# Designing a minibinder for an Hpt domain

The target is an Hpt domain-containing protein from *Pelagicoccus enzymogenes*, possibly just one domain of it. The site considered here spans several helices and a connecting loop.

Target sequence: MKDSSRHELKLFAAESLLSRLMDDEELMRKVLQACLQDLSRNFELLKSSVEAGDESTAGKVAHTLKGSAKNADLRALAAIALEIEEGLKAGDRVGVERRLEDLSTVVRDSIREVERYLTGI

The starting design is an 87-residue helical minibinder: SEEELIRRIENTAERIEETYEEIQESIEEIEDAGDGASPTQYIYLIALIKSYAYAPLKLARLIERLLNGDDGDDDDDDEEIMALLRR

Here is the predicted structure of the unmutated complex.
């Protein structure tokens, strides 16, 4: 039994993103500002698509949310979005709905961390 | 020290190669998303491309410092060059 593989993912790996952008803080701020505009919209679209049973739209939105989160180094969000994308492909509606509750919390917390970084607090 | 400068040159060269690969991956992610691609994905790609364009200048400056035996001086001109590239 391997309990040591459970690892808490970072909400926001800011130093990693800055390194990928070669320490250009202005470019990093532009990426993060765009990410803030996208996250709530895509989460709500994902949630409504799953509730409507529109698995094709839900899969596409989950894939986009994962990509946006990866680009901004929002690692916990990206991991949950991947699980939802895979659950949709497997037809695991109950698992997807459960993950959506976790995603709601992580989206809120990720937005808060990004906003904190942008304001310098 | 000369060893530290060589290490910085190697790290910068590695980042350039990794950034090129990340640009390719970002393009693929946007293509996979199709008309569902988000503004964040496009802005991230632009940021990678701008970072990639600046990196050869940074590498060249490190090599010039090595050639001239200048292993310790910081030079803030990099910030001015970065500002010009962001325009």
């Amino acid at each position: 039994m391997k309990d040591s593989s459970r690892h808490e993912l970072k909400l926001f790996a800011a130093e990693s993103l800055l390194s990928r952008l070669m320490d250009d803080e202005e470019l990093m701020r532009k990426v993060l500002q765009a990410c803030l505009q996208d996250l709530s919209r895509n989460f709500e679209l994902l949630k409504s698509s799953v509730e409507a049973g529109d698995e094709s739209t839900a899969g596409k939105v989950a894939h986009t949310l994962k990509g946006s989160a990866k680009n901004a180094d929002l690692r916990a969000l990206a991991a949950i979005a991947l699980e939802i994308e895979e659950g949709l492909k497997a037809g695991d509606r109950v698992g997807v709905e459960r993950r959506l509750e976790d995603l709601s919390t992580v989206v809120r917390d990720s937005i808060r961390e990004v906003e904190r970084y942008l304001t310098g607090i | 020290s000369e060893e530290e400068l060589i290490r910085r040159i190697e790290n910068t060269a590695e980042r350039i190669e990794e950034t090129y690969e990340e640009i390719q991956e970002s393009i693929e992610e946007i293509e996979d998303a199709g008309d569902g691609a988000s503004p964040t994905q496009y802005i991230y790609l632009i940021a990678l491309i701008k970072s990639y364009a600046y990196a050869p200048l940074k590498l060249a400056r490190l090599i010039e410092r090595l050639l001239n035996g200048d292993d310790g001086d910081d030079d803030d001109d990099d910030e001015e060059i970065m500002a010009l590239l962001r325009r």

All structures and binding outcomes here are computed predictions, and none has been measured. Each variant is made from the best design so far, the incumbent, and compared with it. Mutations are always in the binder, and target residues are marked as such.

## Helices 1 and 2

The starting design has no reliable pose on the target, so its residues have no assignable contacts. Does mutating Glu29 to Asn in helix 1 and Thr40 to Ile in helix 2 improve affinity? No, predicted affinity drops. The pose stays uncertain, leaving no contacts to explain why.

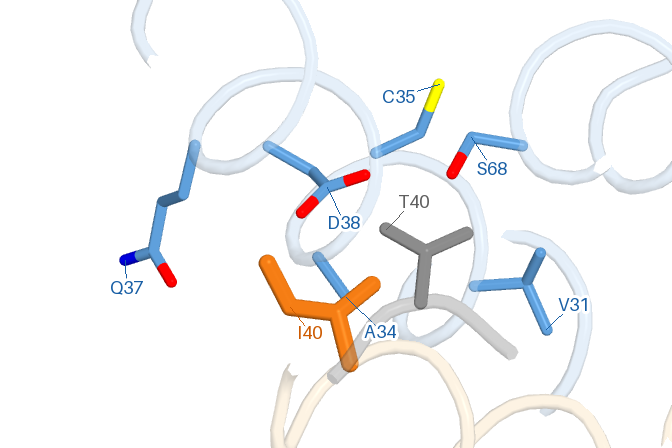
Thr40 to Ile, with the old side chain gray, the new one orange, and target residues including Ala34, Cys35 and Asp38 blue. Dashes in these pictures mark polar contacts in a single prediction; only those that persist from model to model count as bonds in the text.

Does Glu22 to Lys, in helix 1, make a better, worse or equivalent binder? About equivalent, by prediction. Reversing this charge does not settle the pose.

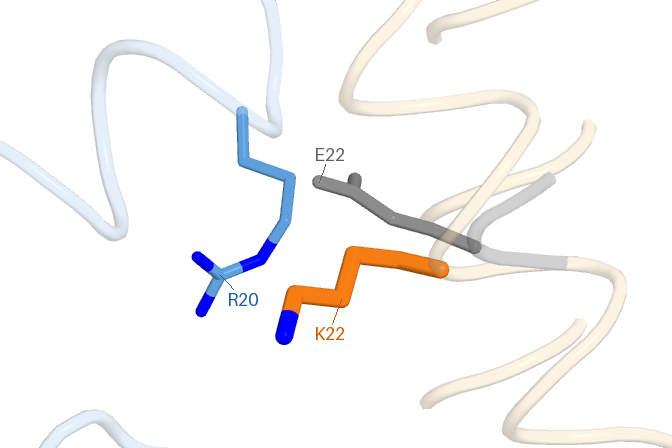
Glu22 to Lys, shown with target Arg20.

Does a variant with Arg15 to Ala and Glu22 to Tyr, both in helix 1, gain or lose affinity? Neither is predicted. Ala15 grazes target Met22 and Tyr22 rests against target Arg20, but these contacts apparently add little, and the starting design remains the incumbent.

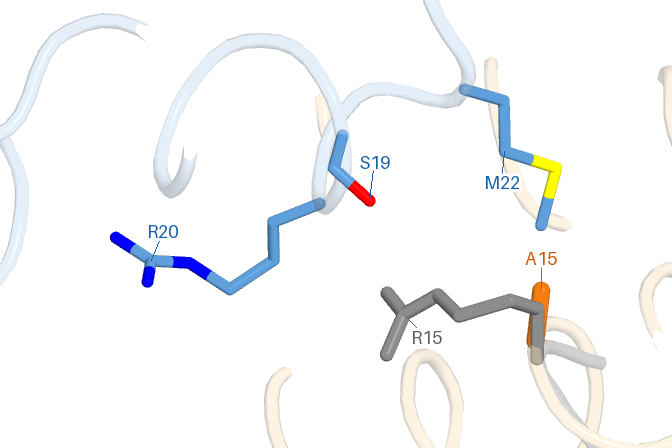
Arg15 to Ala, with target Ser19, Arg20 and Met22.

Is Ala55 to Ser, in helix 2, an upgrade? No, a predicted downgrade. There is still no dependable pose to interpret, though serine's lower helix propensity may contribute.

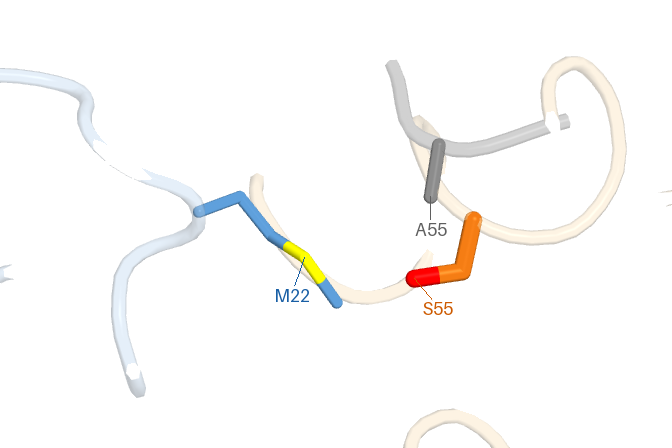
Ala55 to Ser, shown with target Met22.

## Helix 2 and the segments around it

Would Ile43 to Val in helix 2, with Met82 to Arg in helix 3, beat the incumbent? Most likely yes, by a large predicted margin. The binder now has a defined pose: Val43 nestles against target Lys30, Val31 and Ala34, while Arg82 forms a salt bridge with target Asp24. The shorter hydrophobic side chain may fit the helical surface better, and the charge pair may anchor the target's loop, but their contributions cannot be separated. Both mutations are carried forward.

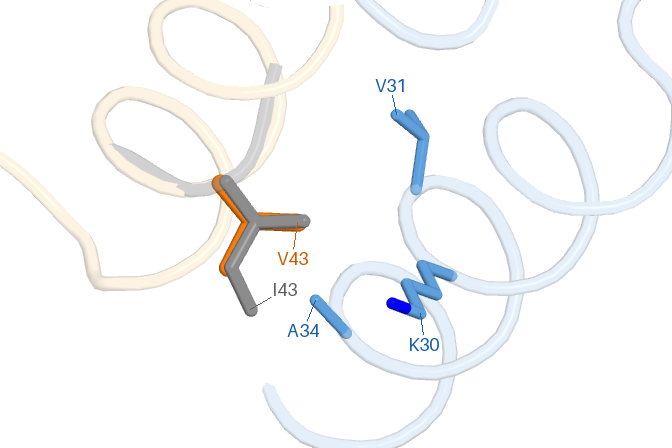
Ile43 to Val, with target Lys30, Val31 and Ala34.

Ser38, in the binder's loop before helix 2, hydrogen-bonds to target Ser68. Is Ser38 to Asn predicted to be an improvement? No, a large step backward. The pose becomes uncertain. Asparagine can also hydrogen-bond, so its extra bulk is the likelier problem.

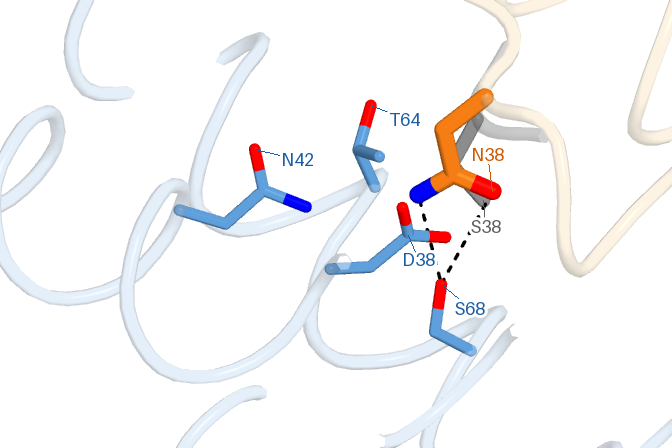
Ser38 to Asn, with target Asp38, Asn42, Thr64 and Ser68.

Binder Asp32, in helix 1, only brushes target His63, while Ala55 lies against target Met22. Does Asp32 to Leu with Ala55 to Tyr improve affinity? No, predicted affinity drops sharply, and no reliable pose remains. A bulky ring may not fit where alanine's methyl sat, although the leucine could share the blame.

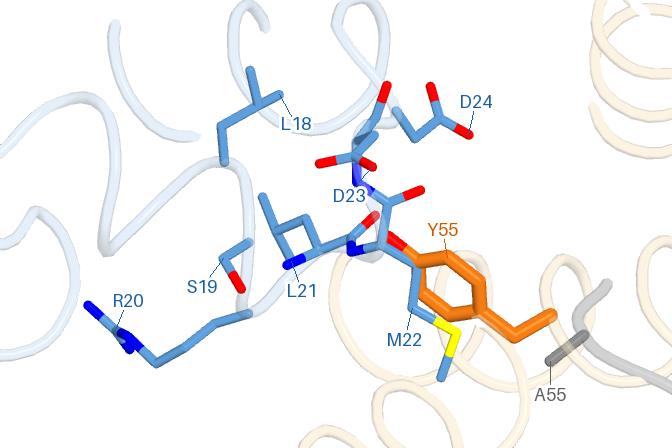
Ala55 to Tyr, laid onto the incumbent's pose, with target Leu18 through Asp24.

Tyr44, in helix 2, hydrogen-bonds to target Arg20 and presses against target Arg20, Val31 and Asn71. Does Tyr44 to Ser make a better, worse or equivalent binder? A far worse one is predicted, with no clear placement on the target. Serine keeps a hydroxyl but probably lacks the ring's reach and packing surface.

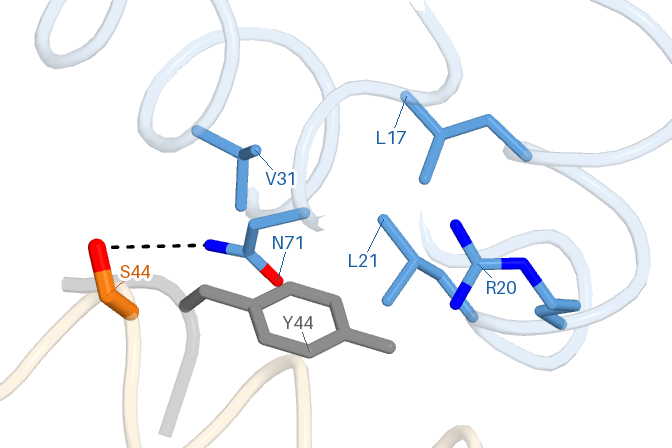
Tyr44 to Ser, with target residues including Arg20, Val31 and Asn71.

## The end of helix 1, the loop and position 55

Binder Glu29 forms a salt bridge with target Lys70, and Ala55 meets target Met22. Does Glu29 to Ile with Ala55 to Thr gain or lose affinity? It loses predicted affinity. Ile29 only skims target Gly67, Thr55 hardly contacts target Met22, and binder Thr19 loses its packing against that methionine. The missing charge pair and looser packing could each contribute.

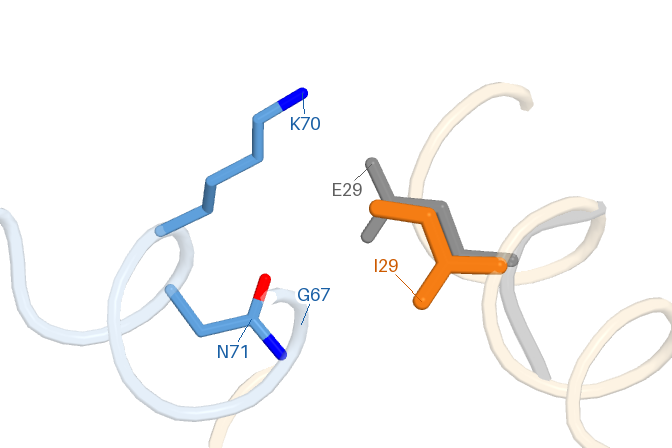
Glu29 to Ile, with target Gly67, Lys70 and Asn71.

Glu29 to Lys replaces the partner of target Lys70, and Asp32 to Ser alters the light contact with target His63. Is the pair an upgrade? No, a severe predicted downgrade, without a trustworthy pose. Repulsion between the lysines is plausible, though neither mutation is tested alone.

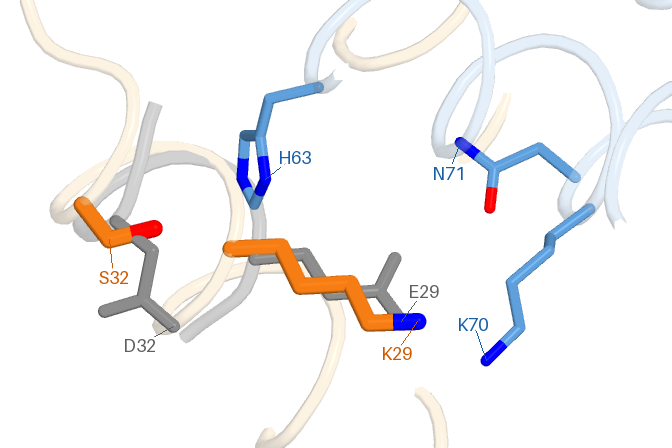
Glu29 to Lys and Asp32 to Ser, with target His63, Lys70 and Asn71.

Would Ser38 to Tyr with Ala55 to Met, replacing the partners of target Ser68 and Met22 respectively, beat the incumbent? Probably not: it is predicted to fall far short. The pose is unresolved, perhaps because one or both larger side chains crowd the interface.

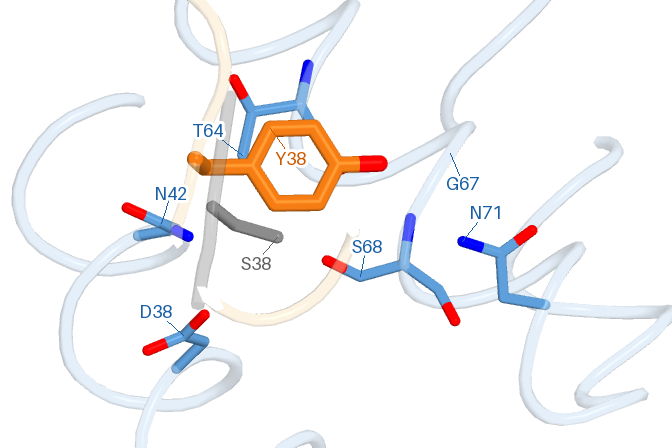
Ser38 to Tyr, with target residues including Asp38, Thr64 and Ser68.

## Contacts near target Met22 and Ser68

Binder Arg15 rests on target Met22, while Ser51, in helix 2, contacts target Leu21 and hydrogen-bonds to its backbone. Is Arg15 to Lys with Ser51 to Thr predicted to be an improvement? Yes, a large one, and both are carried forward.

Lys15 keeps the methionine contact and hydrogen-bonds to the side chain and backbone of target Ser19. Thr51 gives up the hydrogen bond but packs against target Leu21 and Met22. Binder Tyr54 now meets target Met22 too, and Arg82 adds a hydrogen bond to that residue's backbone and packing against target Asp24. Binder Thr19 and Tyr44 lose packing with target Met22 and Arg20, respectively. A closer fit around the target's loop may explain the gain, which belongs to the pair.

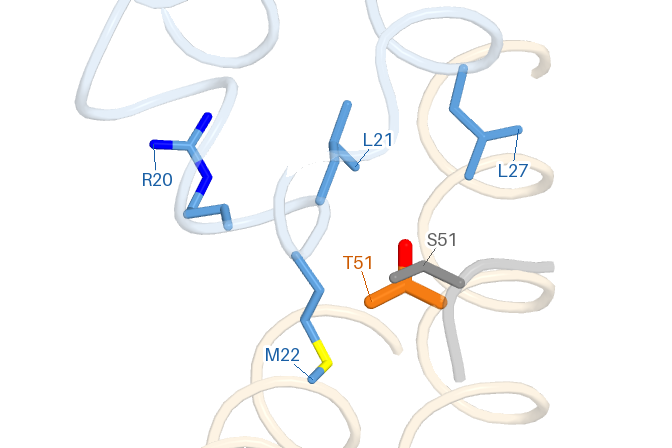
Ser51 to Thr, with target Arg20, Leu21, Met22 and Leu27.

Binder Glu22 grazes target Arg20, and Ser38 still hydrogen-bonds to target Ser68. Does Glu22 to Ala with Ser38 to Gly improve affinity? No, predicted affinity is about steady, so the incumbent stays. Ala22 has no lasting contact, and Gly38 only brushes target Asp38 and Thr64. Small size at position 38 seems to matter more than the hydrogen bond.

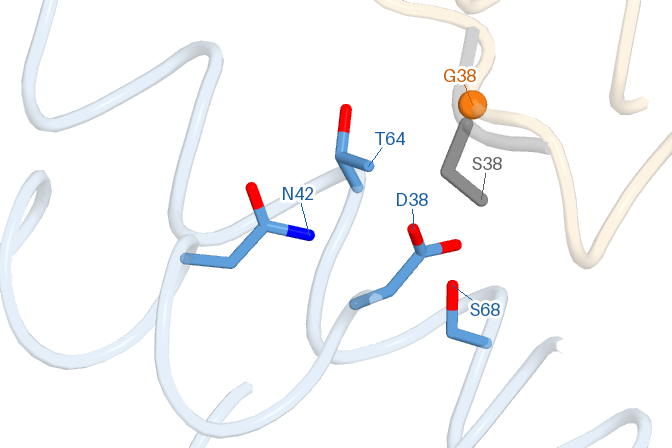
Ser38 to Gly, with target Asp38, Asn42, Thr64 and Ser68.

Binder Lys15 engages target Ser19 and Met22, and Ser38 pairs with target Ser68. Is Lys15 to Asn with Ser38 to Leu better, worse or equivalent? Far worse, by prediction. Asn15 keeps the methionine packing but loses the bonds to target Ser19. Leu38 presses against target Asp38 and Thr64, while binder Gly36 loses its backbone hydrogen bond to target Thr64, Pro39 its packing with target Asp38, and Thr40 its bond to the backbone of target Ala34.

New packing, of binder Glu22 with target Arg20 and Thr40 with target Asp38, does not compensate. Leucine may displace the binder's loop, and asparagine may be too short.

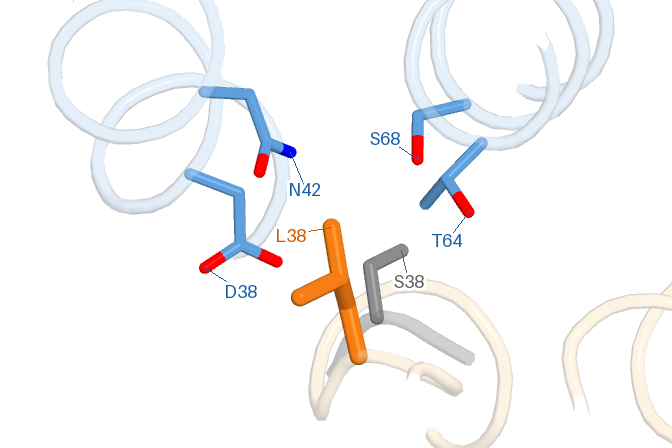
Ser38 to Leu, with target Asp38, Asn42, Thr64 and Ser68.

Binder Asp32 skims target His63, while Arg82 holds target Asp24 and the backbone of target Met22. Does Asp32 to Gln with Arg82 to Asp gain or lose affinity? It is predicted to lose. Neither new residue keeps steady contact, and binder Tyr54 leaves target Met22, although binder Lys58 now bonds to that backbone and Tyr44 regains packing with target Arg20. Trading a salt bridge for like charges is a likely cause, though not an isolated one.

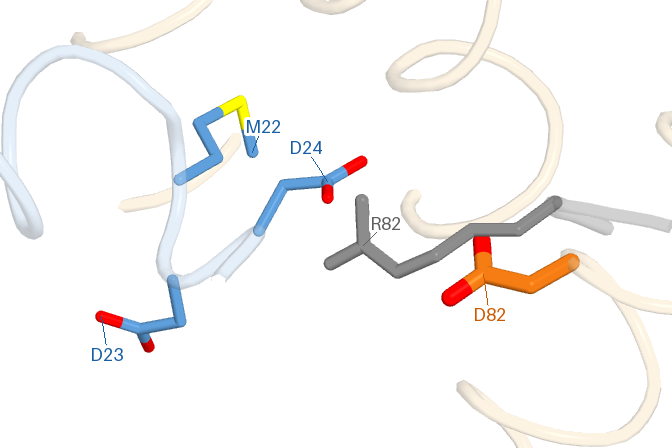
Arg82 to Asp, with target Met22, Asp23 and Asp24.

In helix 2, Ala47 sits against target Leu27, and Thr51 against target Leu21 and Met22. Is Ala47 to Leu with Thr51 to Met an upgrade? No, a steep predicted downgrade that leaves the pose in doubt. This patch is hydrophobic but may lack room for one or both larger side chains.

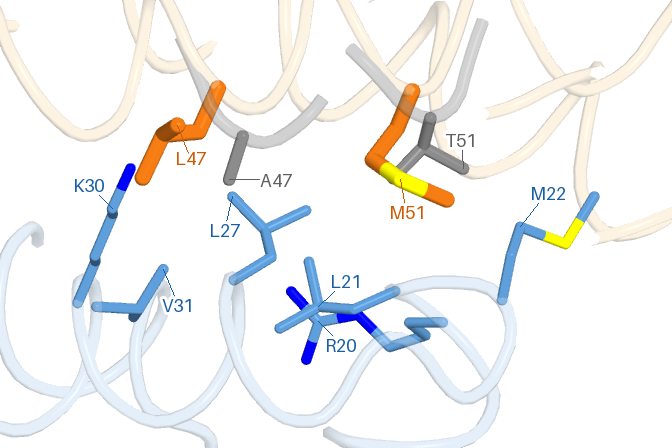
Ala47 to Leu and Thr51 to Met, with target residues including Leu21, Met22 and Leu27.

Tyr54, also in helix 2, leans on target Met22. Would Tyr54 to Phe beat the incumbent? Most likely yes: predicted binding improves, and the mutation is kept. Phe54 makes the same contact, so the contacts alone do not explain the gain. Removing the hydroxyl may suit the nonpolar methionine.

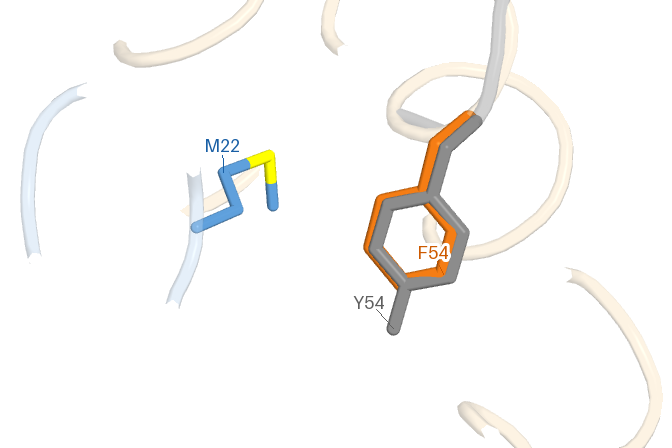
Tyr54 to Phe, shown with target Met22.

## The whole interface

The best design combines Arg15 to Lys, Ile43 to Val, Ser51 to Thr, Tyr54 to Phe and Met82 to Arg. It has a confidently modelled interface and is predicted to bind far better than the start.

Final sequence: SEEELIRRIENTAEKIEETYEEIQESIEEIEDAGDGASPTQYVYLIALIKTYAFAPLKLARLIERLLNGDDGDDDDDDEEIRALLRR

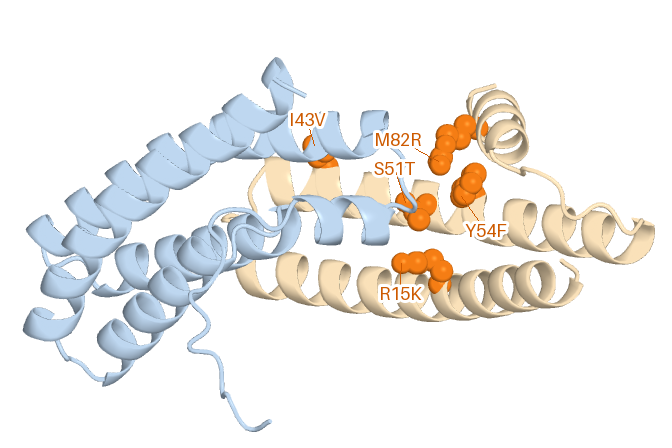
The final complex, with the target pale blue, the binder pale orange and side chains that differ from the start as orange spheres.

The predictions favor an interface carried by helix 2. At its start, binder Pro39 and Thr40 meet target Asp38, with Thr40 hydrogen-bonding to it and to the backbone of target Ala34 and Cys35. Compact Val43 and aromatic Tyr44 then cover target Val31, and the tyrosine bonds to target Arg20. Binder Ala47 and Lys50 lie against target Leu27, despite the lysine's closeness to target Lys30. Binder Thr51, Phe54 and Ala55 offer target Met22 a largely nonpolar surface.

Around this core, they favor long basic side chains at binder positions 15 and 82, reaching target Ser19 and Asp24, a very small residue at 38, and probably an acid at 29. They disfavor bulk at 38 and losing the ring at 44. Paired mutations also suggest avoiding bulky side chains at 47, 51 and 55, and charge reversals at 29 and 82.